# Nanobody variants against a RelE family toxin

The target was a type II toxin-antitoxin system RelE family toxin from Shinella sp.

Target sequence: MKKVIYSKHVLKAFNQMPADDVRRIRSKFLQYASDPASMANNVKRLQGLEYYRLRVGDWRAIFREDGLIVDVIKVARRDTIYKGIPE

Starting nanobody, numbered sequentially along the chain: EVQLVESGGGLVQPGGSLRLSCAASGGTLSTSVNGWFRQAPGKEREFVAAIDWIVGVTAYADSVKGRFTISADNSKNTAYLQMNSLKPEDTAVYYCAKYNNRGSLDWGQGTLVTVSS

Predicted starting complex, target first:
């Protein structure tokens, strides 16, 4: 079970989102950090790089991970998630 | 150093209920993520439920959703797993786990749950 960390950018985005959607995203990351295999249909690796995408309804979250942490770096609606992503 | 002690396991008939407890000493449960895992004979340990105390969110394995509820009592430094509508396939040793300050899990010794007629 890994630790989930949310960046300042993501925390700001959460403050502008419906509370129920934020709780759903947080719950899905807790499930992923605890049991990655159960989330296989919701998680994809981006472009063979160090980043992954988690889908939750119409929301998408970009994250990276190592053996200890799941580092969530961006959350947005599916049609805007790739705008302004570093690289 | 944190010690975790599970209790509440036993023999129960199908359709029955049990509540497992995980008491912590030497550390506080409410400052981290903790969870329940189980291992049936001849199988790998599998995830059951987890709770992030700081933000108040939970997650469950699909096989237990709607039947199991993770909760806790901060005043007793104890986490609980309420197991309802138990099935023979829920037979396993149930382990409590807590995320520690070194980035890994502390495990309890386990408590056996047997669901059989």
């Amino acid at each position: 079970m890994k630790k989930v960390i949310y960046s300042k950018h993501v925390l700001k985005a959460f403050n502008q989102m419906p509370a129920d959607d934020v709780r759903r995203i947080r719950s899905k990351f807790l499930q992923y950090a605890s049991d990655p295999a159960s989330m296989a249909n919701n998680v994809k690796r981006l472009q063979g790089l160090e980043y992954y995408r988690l889908r939750v309804g119409d929301w998408r979250a970009i994250f990276r991970e190592d053996g200890l942490i799941v580092d969530v770096i961006k959350v947005a609606r599916r049609d805007t998630i790739y705008k302004g992503i570093p690289e | 150093e944190v010690q975790l002690v599970e209790s509440g396991g036993g023999l129960v008939q199908p359709g029955g209920s049990l509540r497992l407890s995980c008491a912590a000493s030497g550390g506080t449960l409410s400052t981290s993520v903790n969870g329940w895992f189980r291992q049936a004979p001849g199988k790998e340990r599998e995830f059951v439920a987890a709770i992030d105390w700081i933000v108040g969110v939970t997650a469950y394995a699909d096989s237990v959703k709607g039947r199991f509820t993770i909760s806790a009592d901060n005043s007793k430094n104890t986490a609980y797993l309420q197991m309802n509508s138990l099935k023979p396939e829920d037979t396993a040793v149930y382990y409590c786990a807590k995320y520690n300050n070194r980035g890994s899990l502390d495990w309890g010794q386990g408590t056996l749950v047997t669901v059989s007629s």

All structures and binding effects described here came from computation, not experiment.

## CDR2 at the target helix and CDR3 at the N-terminus

With V55W and N101R, the nanobody was predicted to grip the target more tightly than the starting design did. In CDR2, Trp55 replaced valine against target Arg26, where its broad ring could plausibly cover more of the arginine. Position 101 in CDR3 had no steady contact before or after, but nearby Tyr99 gained hydrogen bonds to the backbone of target Met1 and Lys2. This variant became the working design.

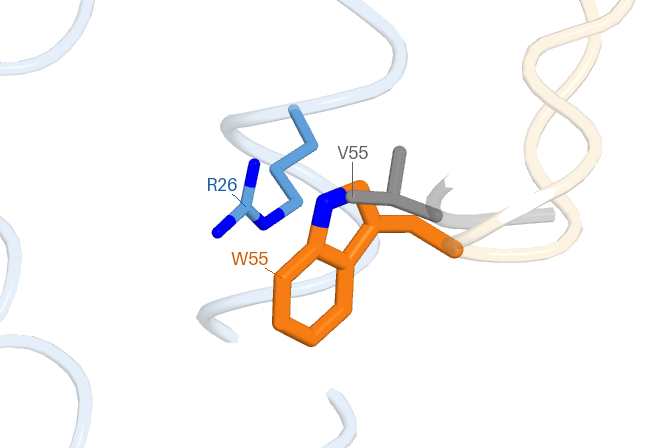
V55W beside target Arg26, with the old side chain gray, the new one orange and target residues blue. Throughout, dashed lines are the polar contacts of just the one model drawn; some don't hold up in repeat predictions, and the text doesn't count them.

The binding prediction for D52E with Y99V was a gain. Glu52 in CDR2 only grazed target Leu30, as aspartate had. Val99 gave up the tyrosine's hydrogen bonds to the target's N-terminal backbone but still lay against Met1 and Lys3. Meanwhile, Trp55 extended its contact to target Val22 and Arg23, and the backbone of Arg101 formed a hydrogen bond to target Lys3, which may have outweighed the loss. Both mutations were kept.

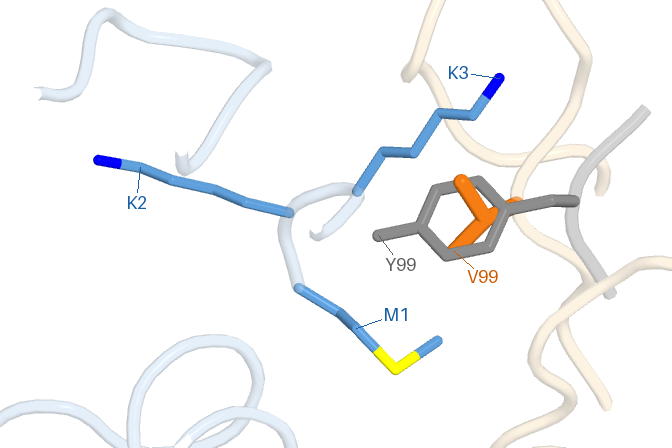
Y99V with target Met1, Lys2 and Lys3.

Once G35A and S104L were in the sequence, predicted affinity was higher. Ala35 in CDR1 rested against target Met1, and Leu104 in CDR3 against target Leu68, where glycine and serine had made only glancing contact. Both added nonpolar surface beside a hydrophobic residue, a plausible source of the gain, and both were carried forward.

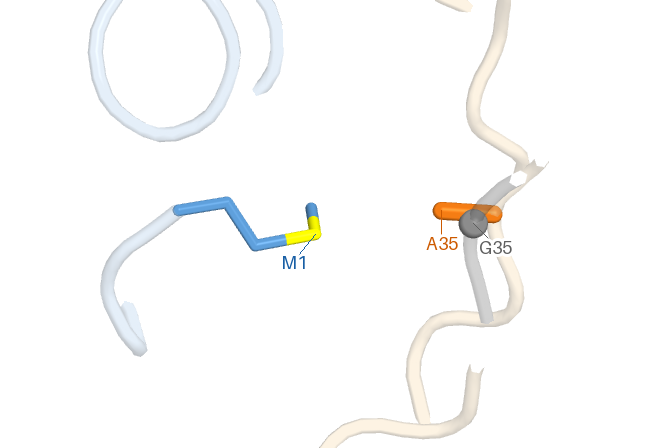
G35A beside target Met1.

For the variant combining E52R, R101F and R102G, expected binding was far weaker than the working design's. It could not be placed reliably on the target, so its contacts were unknown. Previously, Glu52 and Arg102 had brushed target Leu30 and Leu68, respectively. An arginine at 52 might have been repelled by the arginine-rich target helix, though the CDR3 mutations could also have been responsible.

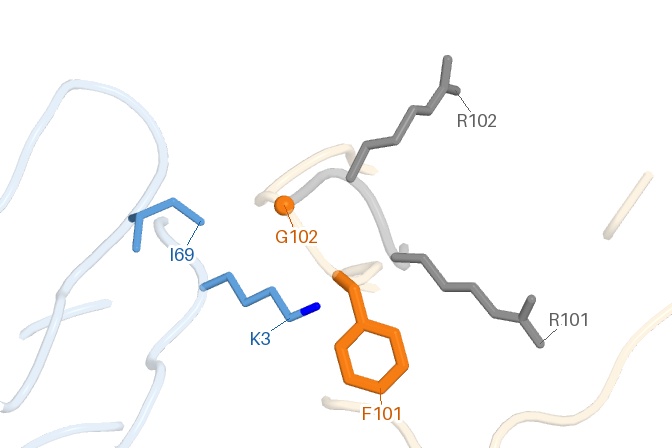
R101F and R102G laid onto the earlier design's pose, with target Lys3 and Ile69.

With A59V, R101G and R102N, the nanobody was predicted to bind less avidly. Val59 in CDR2 added target Ser27 to the alanine's contacts with Leu30 and Gln31, but its neighbors Thr58 and Tyr60 lost their backbone hydrogen bonds to target Ser27 and Gln31. The branched side chain may have wedged this segment away from the helix. Gly101 kept the backbone bond to target Lys3, and Asn102 remained peripheral.

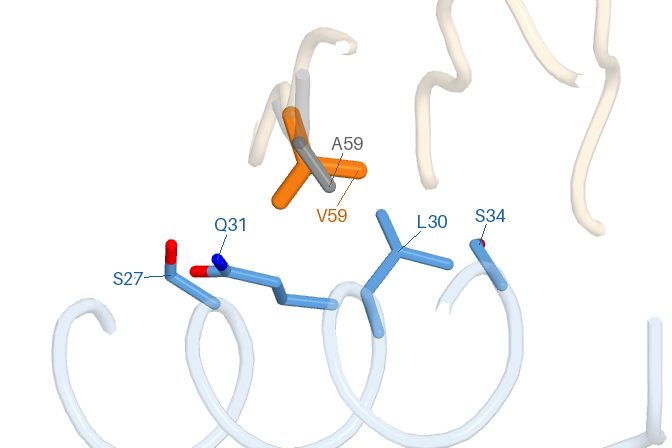
A59V with target Ser27, Leu30, Gln31 and Ser34.

Once W55A, R101K and L105A were made, the modelled grip was looser. Ala55 scarcely reached target Arg26, whereas tryptophan had spanned Val22, Arg23 and Arg26, and Ala105 lost the leucine's contact with target Met1. Lys101 preserved the backbone bond to target Lys3. A new salt bridge from Glu52 to target Arg26 apparently did not make up for the lost packing.

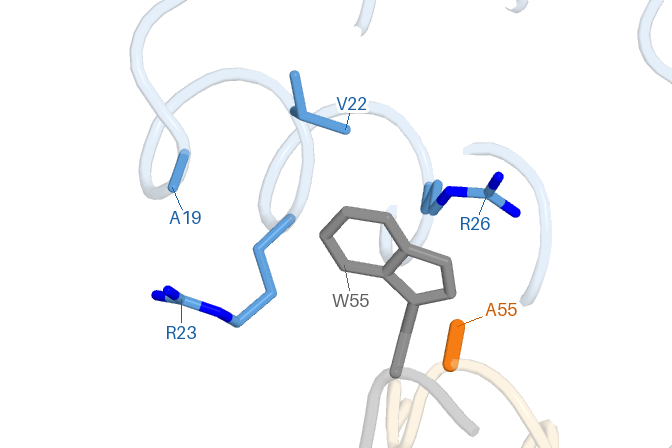
W55A with target Ala19, Val22, Arg23 and Arg26.

The computed result for E52D with R102K was a loss in binding. Both mutations conserved charge, and both positions still touched the target only lightly. However, Trp55 lost target Val22 and Arg23, and Val99 lost target Lys3. Those Trp55 contacts had first appeared in the variant that introduced Glu52, suggesting that the longer acid helped to seat CDR2.

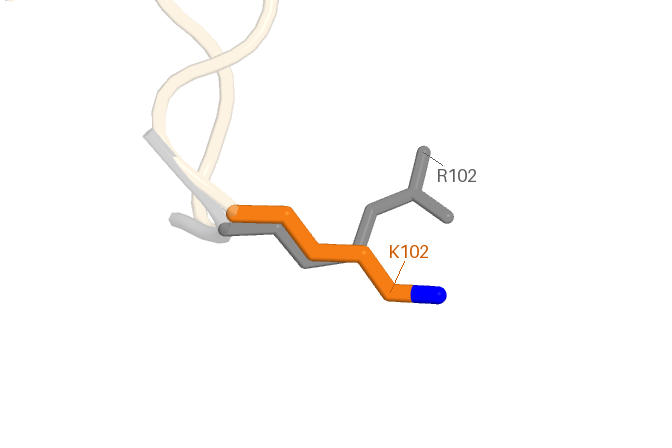
R102K, with no target residue close enough to be drawn.

## The CDR2 strand and the contacts with Leu30 and Leu68

With I51H, T58Y and L105D in the sequence, predicted affinity was much lower. His51 skimmed target Leu30 as isoleucine had, and Tyr58 retained the backbone bond to target Ser27. Asp105 exchanged hydrophobic contact with target Met1 for a hydrogen bond to its backbone, and Leu104 came away from target Leu68. Placing a charge beside these nonpolar contacts may have been costly, although the contacts did not fully explain so large a drop.

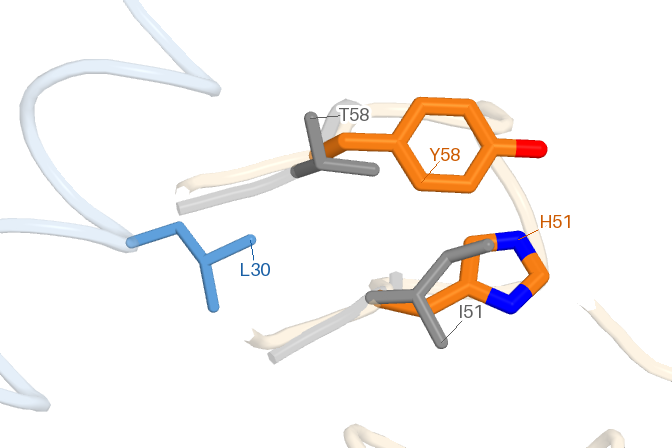
T58Y and I51H with target Leu30.

Binding of the W55R, T58I and L104F variant was expected to be far weaker than the working design's, and no dependable complex emerged. Arg55 put a positive charge where tryptophan had lain against target Arg23 and Arg26, making repulsion a reasonable suspect. Ile58 altered the residue bonded to target Ser27, and Phe104 enlarged the one facing target Leu68.

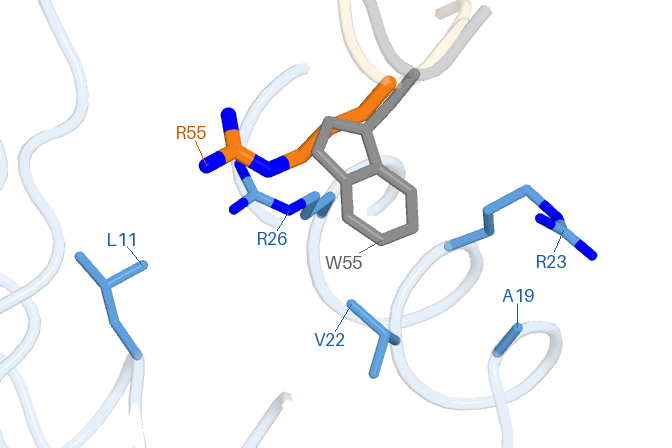
W55R laid onto the earlier design's pose, with target Leu11, Ala19, Val22, Arg23 and Arg26.

Carrying A50N, I51G and R102Y, the nanobody was predicted to bind much less avidly. Its position on the target was uncertain. Ala50 had sat directly against target Leu30, a hydrophobic spot probably ill suited to a larger, polar asparagine. Ile51 and Arg102 had made little target contact, but glycine at 51 may have loosened the CDR2 strand.

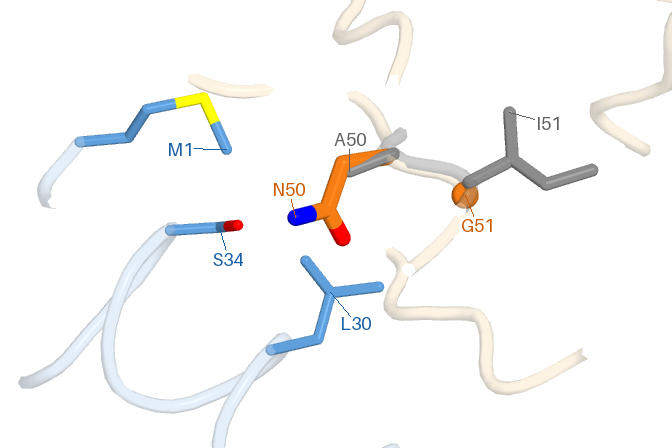
A50N and I51G laid onto the earlier design's pose, with target Met1, Leu30 and Ser34.

After A50V, W55E and A59L, the predicted grip was far looser, with no trustworthy binding geometry. The alanines at 50 and 59 had both contacted target Leu30, and larger side chains there may have left too little room for the helix. Glu55 also removed the ring that had covered target Val22, Arg23 and Arg26.

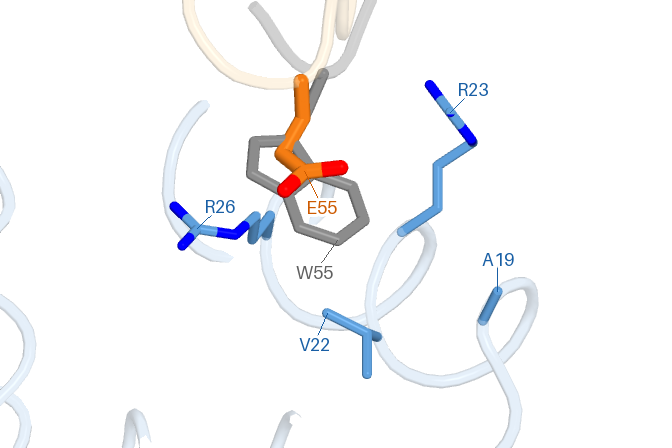
W55E with target Ala19, Val22, Arg23 and Arg26.

For V57F with R102K, the binding prediction was a large loss. The variant had no well-defined placement. Val57 in CDR2 had fitted against target Arg23, Arg26 and Ser27, where phenylalanine may have been too bulky. R102K had also appeared in an earlier unfavorable variant, so its contribution could not be excluded.

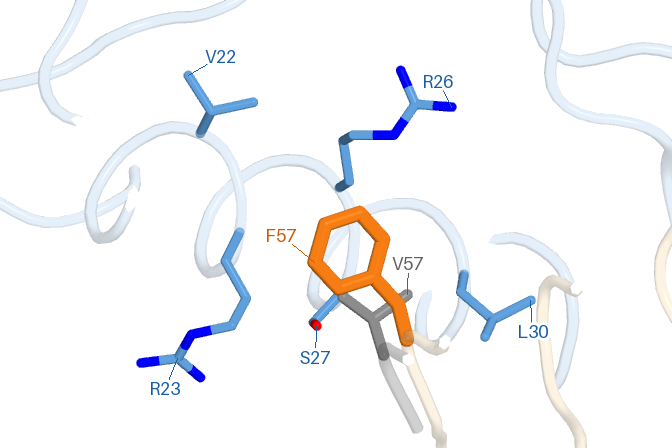
V57F with target Val22, Arg23, Arg26, Ser27 and Leu30.

Once A50P and V99N were introduced, computed affinity was much lower and the complex could not be modelled with confidence. Proline lacks a backbone NH and may have distorted the strand that held Ala50 against target Leu30. Asn99 put a polar amide where valine had met target Met1 and Lys3.

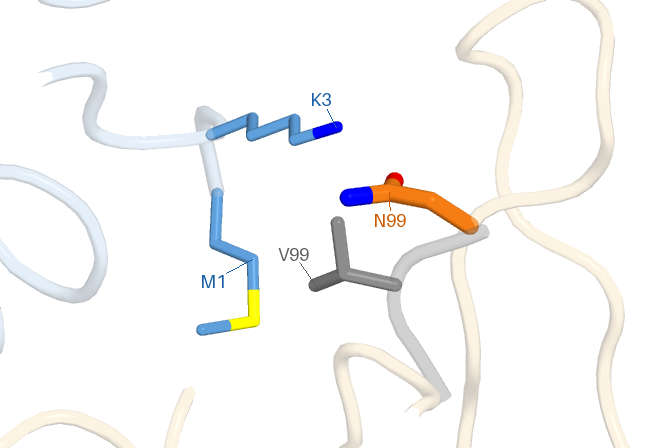
V99N laid onto the earlier design's pose, with target Met1 and Lys3.

For the W55E and L104G variant, expected binding was weaker than the working design's. Glu55 still lay against target Arg26 but lost Val22 and Arg23, and Gly104 hardly reached target Leu68. Although glutamate complemented the helix in charge, it formed no salt bridge, and the lost nonpolar surface at the two positions probably mattered more.

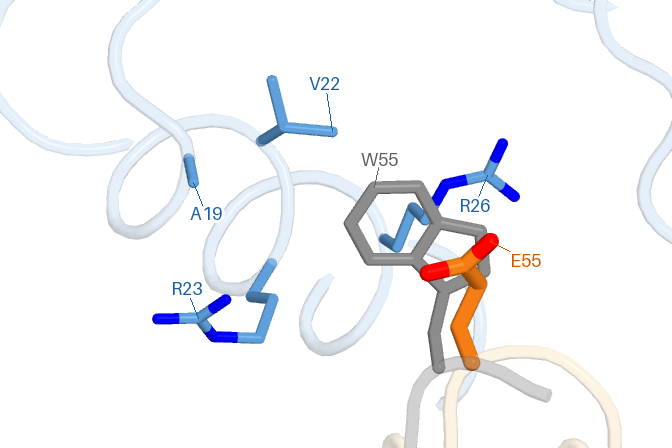
W55E beside target Ala19, Val22, Arg23 and Arg26.

## CDR1, CDR2 and the CDR3 contact with the target strands

With T31D, N34T and G103A, the nanobody was predicted to bind more avidly. Neither CDR1 position, 31 or 34, had a steady target contact before or after. In CDR3, Ala103 nestled against target Lys3, Leu68 and Ile69, whereas glycine had only brushed the first two. The added methyl group probably filled a small gap, offsetting the loss of the Arg101 backbone bond to target Lys3, although indirect CDR1 effects remained possible. All three mutations entered the working design.

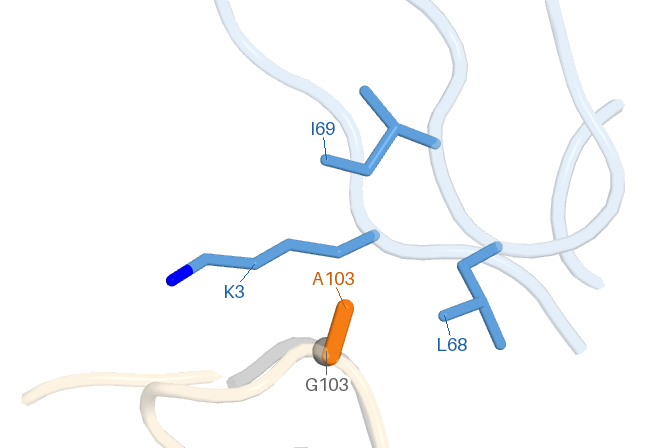
G103A with target Lys3, Leu68 and Ile69.

Once E52F, W55Y and T58H were made, the modelled grip was far looser, and no reliable arrangement was found. Phe52 removed the acid near target Arg26, Tyr55 offered the helix a smaller ring than tryptophan, and His58 added bulk at the residue bonded to target Ser27. Any of these could have unsettled CDR2.

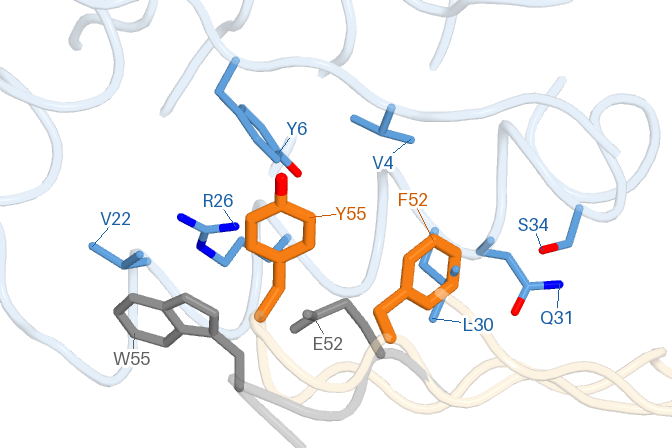
W55Y and E52F laid onto the earlier design's pose, with target residues including Val22, Arg26 and Leu30.

The computed result for A35G, I54S and T58S was a gain in binding. Restoring Gly35 gave up most of that position's contact with target Met1, and Leu105 also lost Met1, but Val33 in CDR1 gained it. Position 54 still had no steady contact, and Ser58 kept the backbone bond to target Ser27. Glu52 formed a salt bridge with target Arg26, this time with Trp55 present, which may have explained the gain. The mutations were carried forward together.

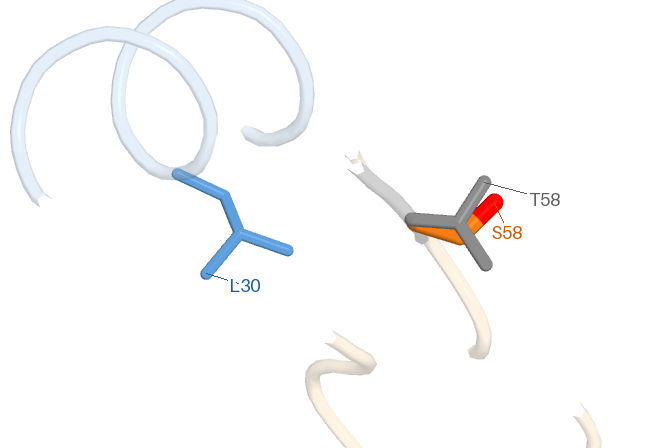
T58S with target Leu30.

With W55Y, S58P and L104R in the sequence, predicted affinity was much lower, and the binding mode was unresolved. Proline may have disrupted the backbone at 58 that bonded to target Ser27. Arg104 placed a charge where leucine had met hydrophobic target Leu68, and Tyr55 again reduced the ring facing the helix.

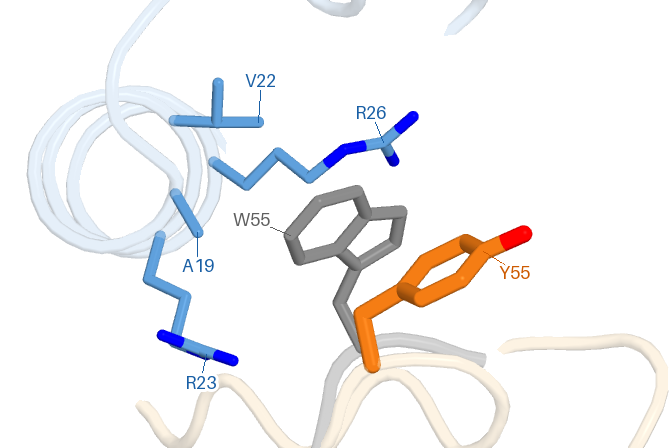
W55Y laid onto the earlier design's pose, with target Ala19, Val22, Arg23 and Arg26.

For V33L with R101E, binding was expected to be far weaker than the working design's. Leu33 retained the valine's contacts with target Met1 and Leu30, but Ala50 lost Leu30, perhaps because the longer side chain displaced it. Glu101 reversed a charge and lost the arginine's faint contact with target Lys3. These modest shifts did not account for the size of the effect.

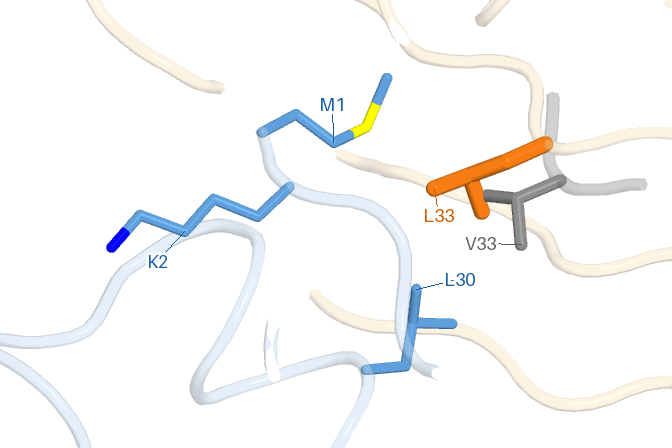
V33L with target Met1, Lys2 and Leu30.

## The complex as a whole

The best design was the working design formed by A35G, I54S and T58S. It had a confidently modelled interface and was predicted to bind far more strongly than the starting nanobody, from which it differed by T31D, N34T, D52E, I54S, V55W, T58S, Y99V, N101R, G103A and S104L.

Final sequence: EVQLVESGGGLVQPGGSLRLSCAASGGTLSDSVTGWFRQAPGKEREFVAAIEWSWGVSAYADSVKGRFTISADNSKNTAYLQMNSLKPEDTAVYYCAKVNRRALLDWGQGTLVTVSS

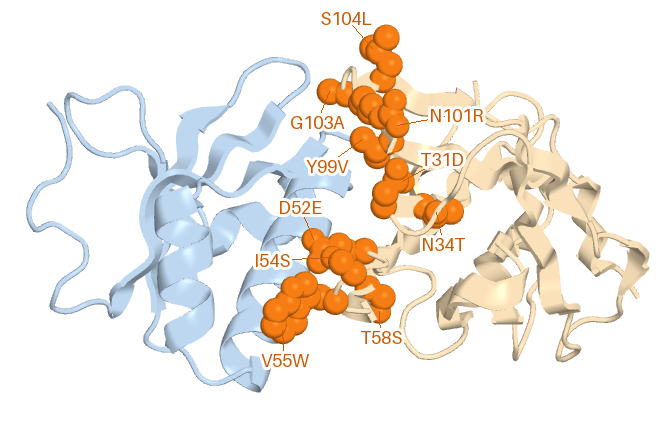
The final complex, with the target pale blue, the binder pale orange and side chains that differ from the start as orange spheres.

Because mutations were always made in combination, the preferences at single positions were inferred. Along the target helix, the predictions favored a broad tryptophan at binder position 55 over Val22, Arg23 and Arg26, a compact valine at 57, and a glutamate at 52 to pair with Arg26. Around target Leu30, they favored small nonpolar side chains: Val33, Ala50 and Ala59. Backbone hydrogen bonds from a small residue at 58 and from Tyr60 held target Ser27 and Gln31, while framework Phe47 lay against target Ser34 and Asp35.

At the target's N-terminus and strands, the predictions favored nonpolar contact: binder Val33 and framework Phe37 at Met1, Val99 at Lys3, Ala103 against Lys3, Leu68 and Ile69, and Leu104 at Leu68. They disfavored variants with added bulk at binder positions 33, 50, 57, 58 or 59, proline at 50 or 58, arginine at 52 or 55, or charge at 104 or 105. Every variant that replaced Trp55 or Arg102 was also predicted to bind more weakly, although the contacts offered no explanation for Arg102.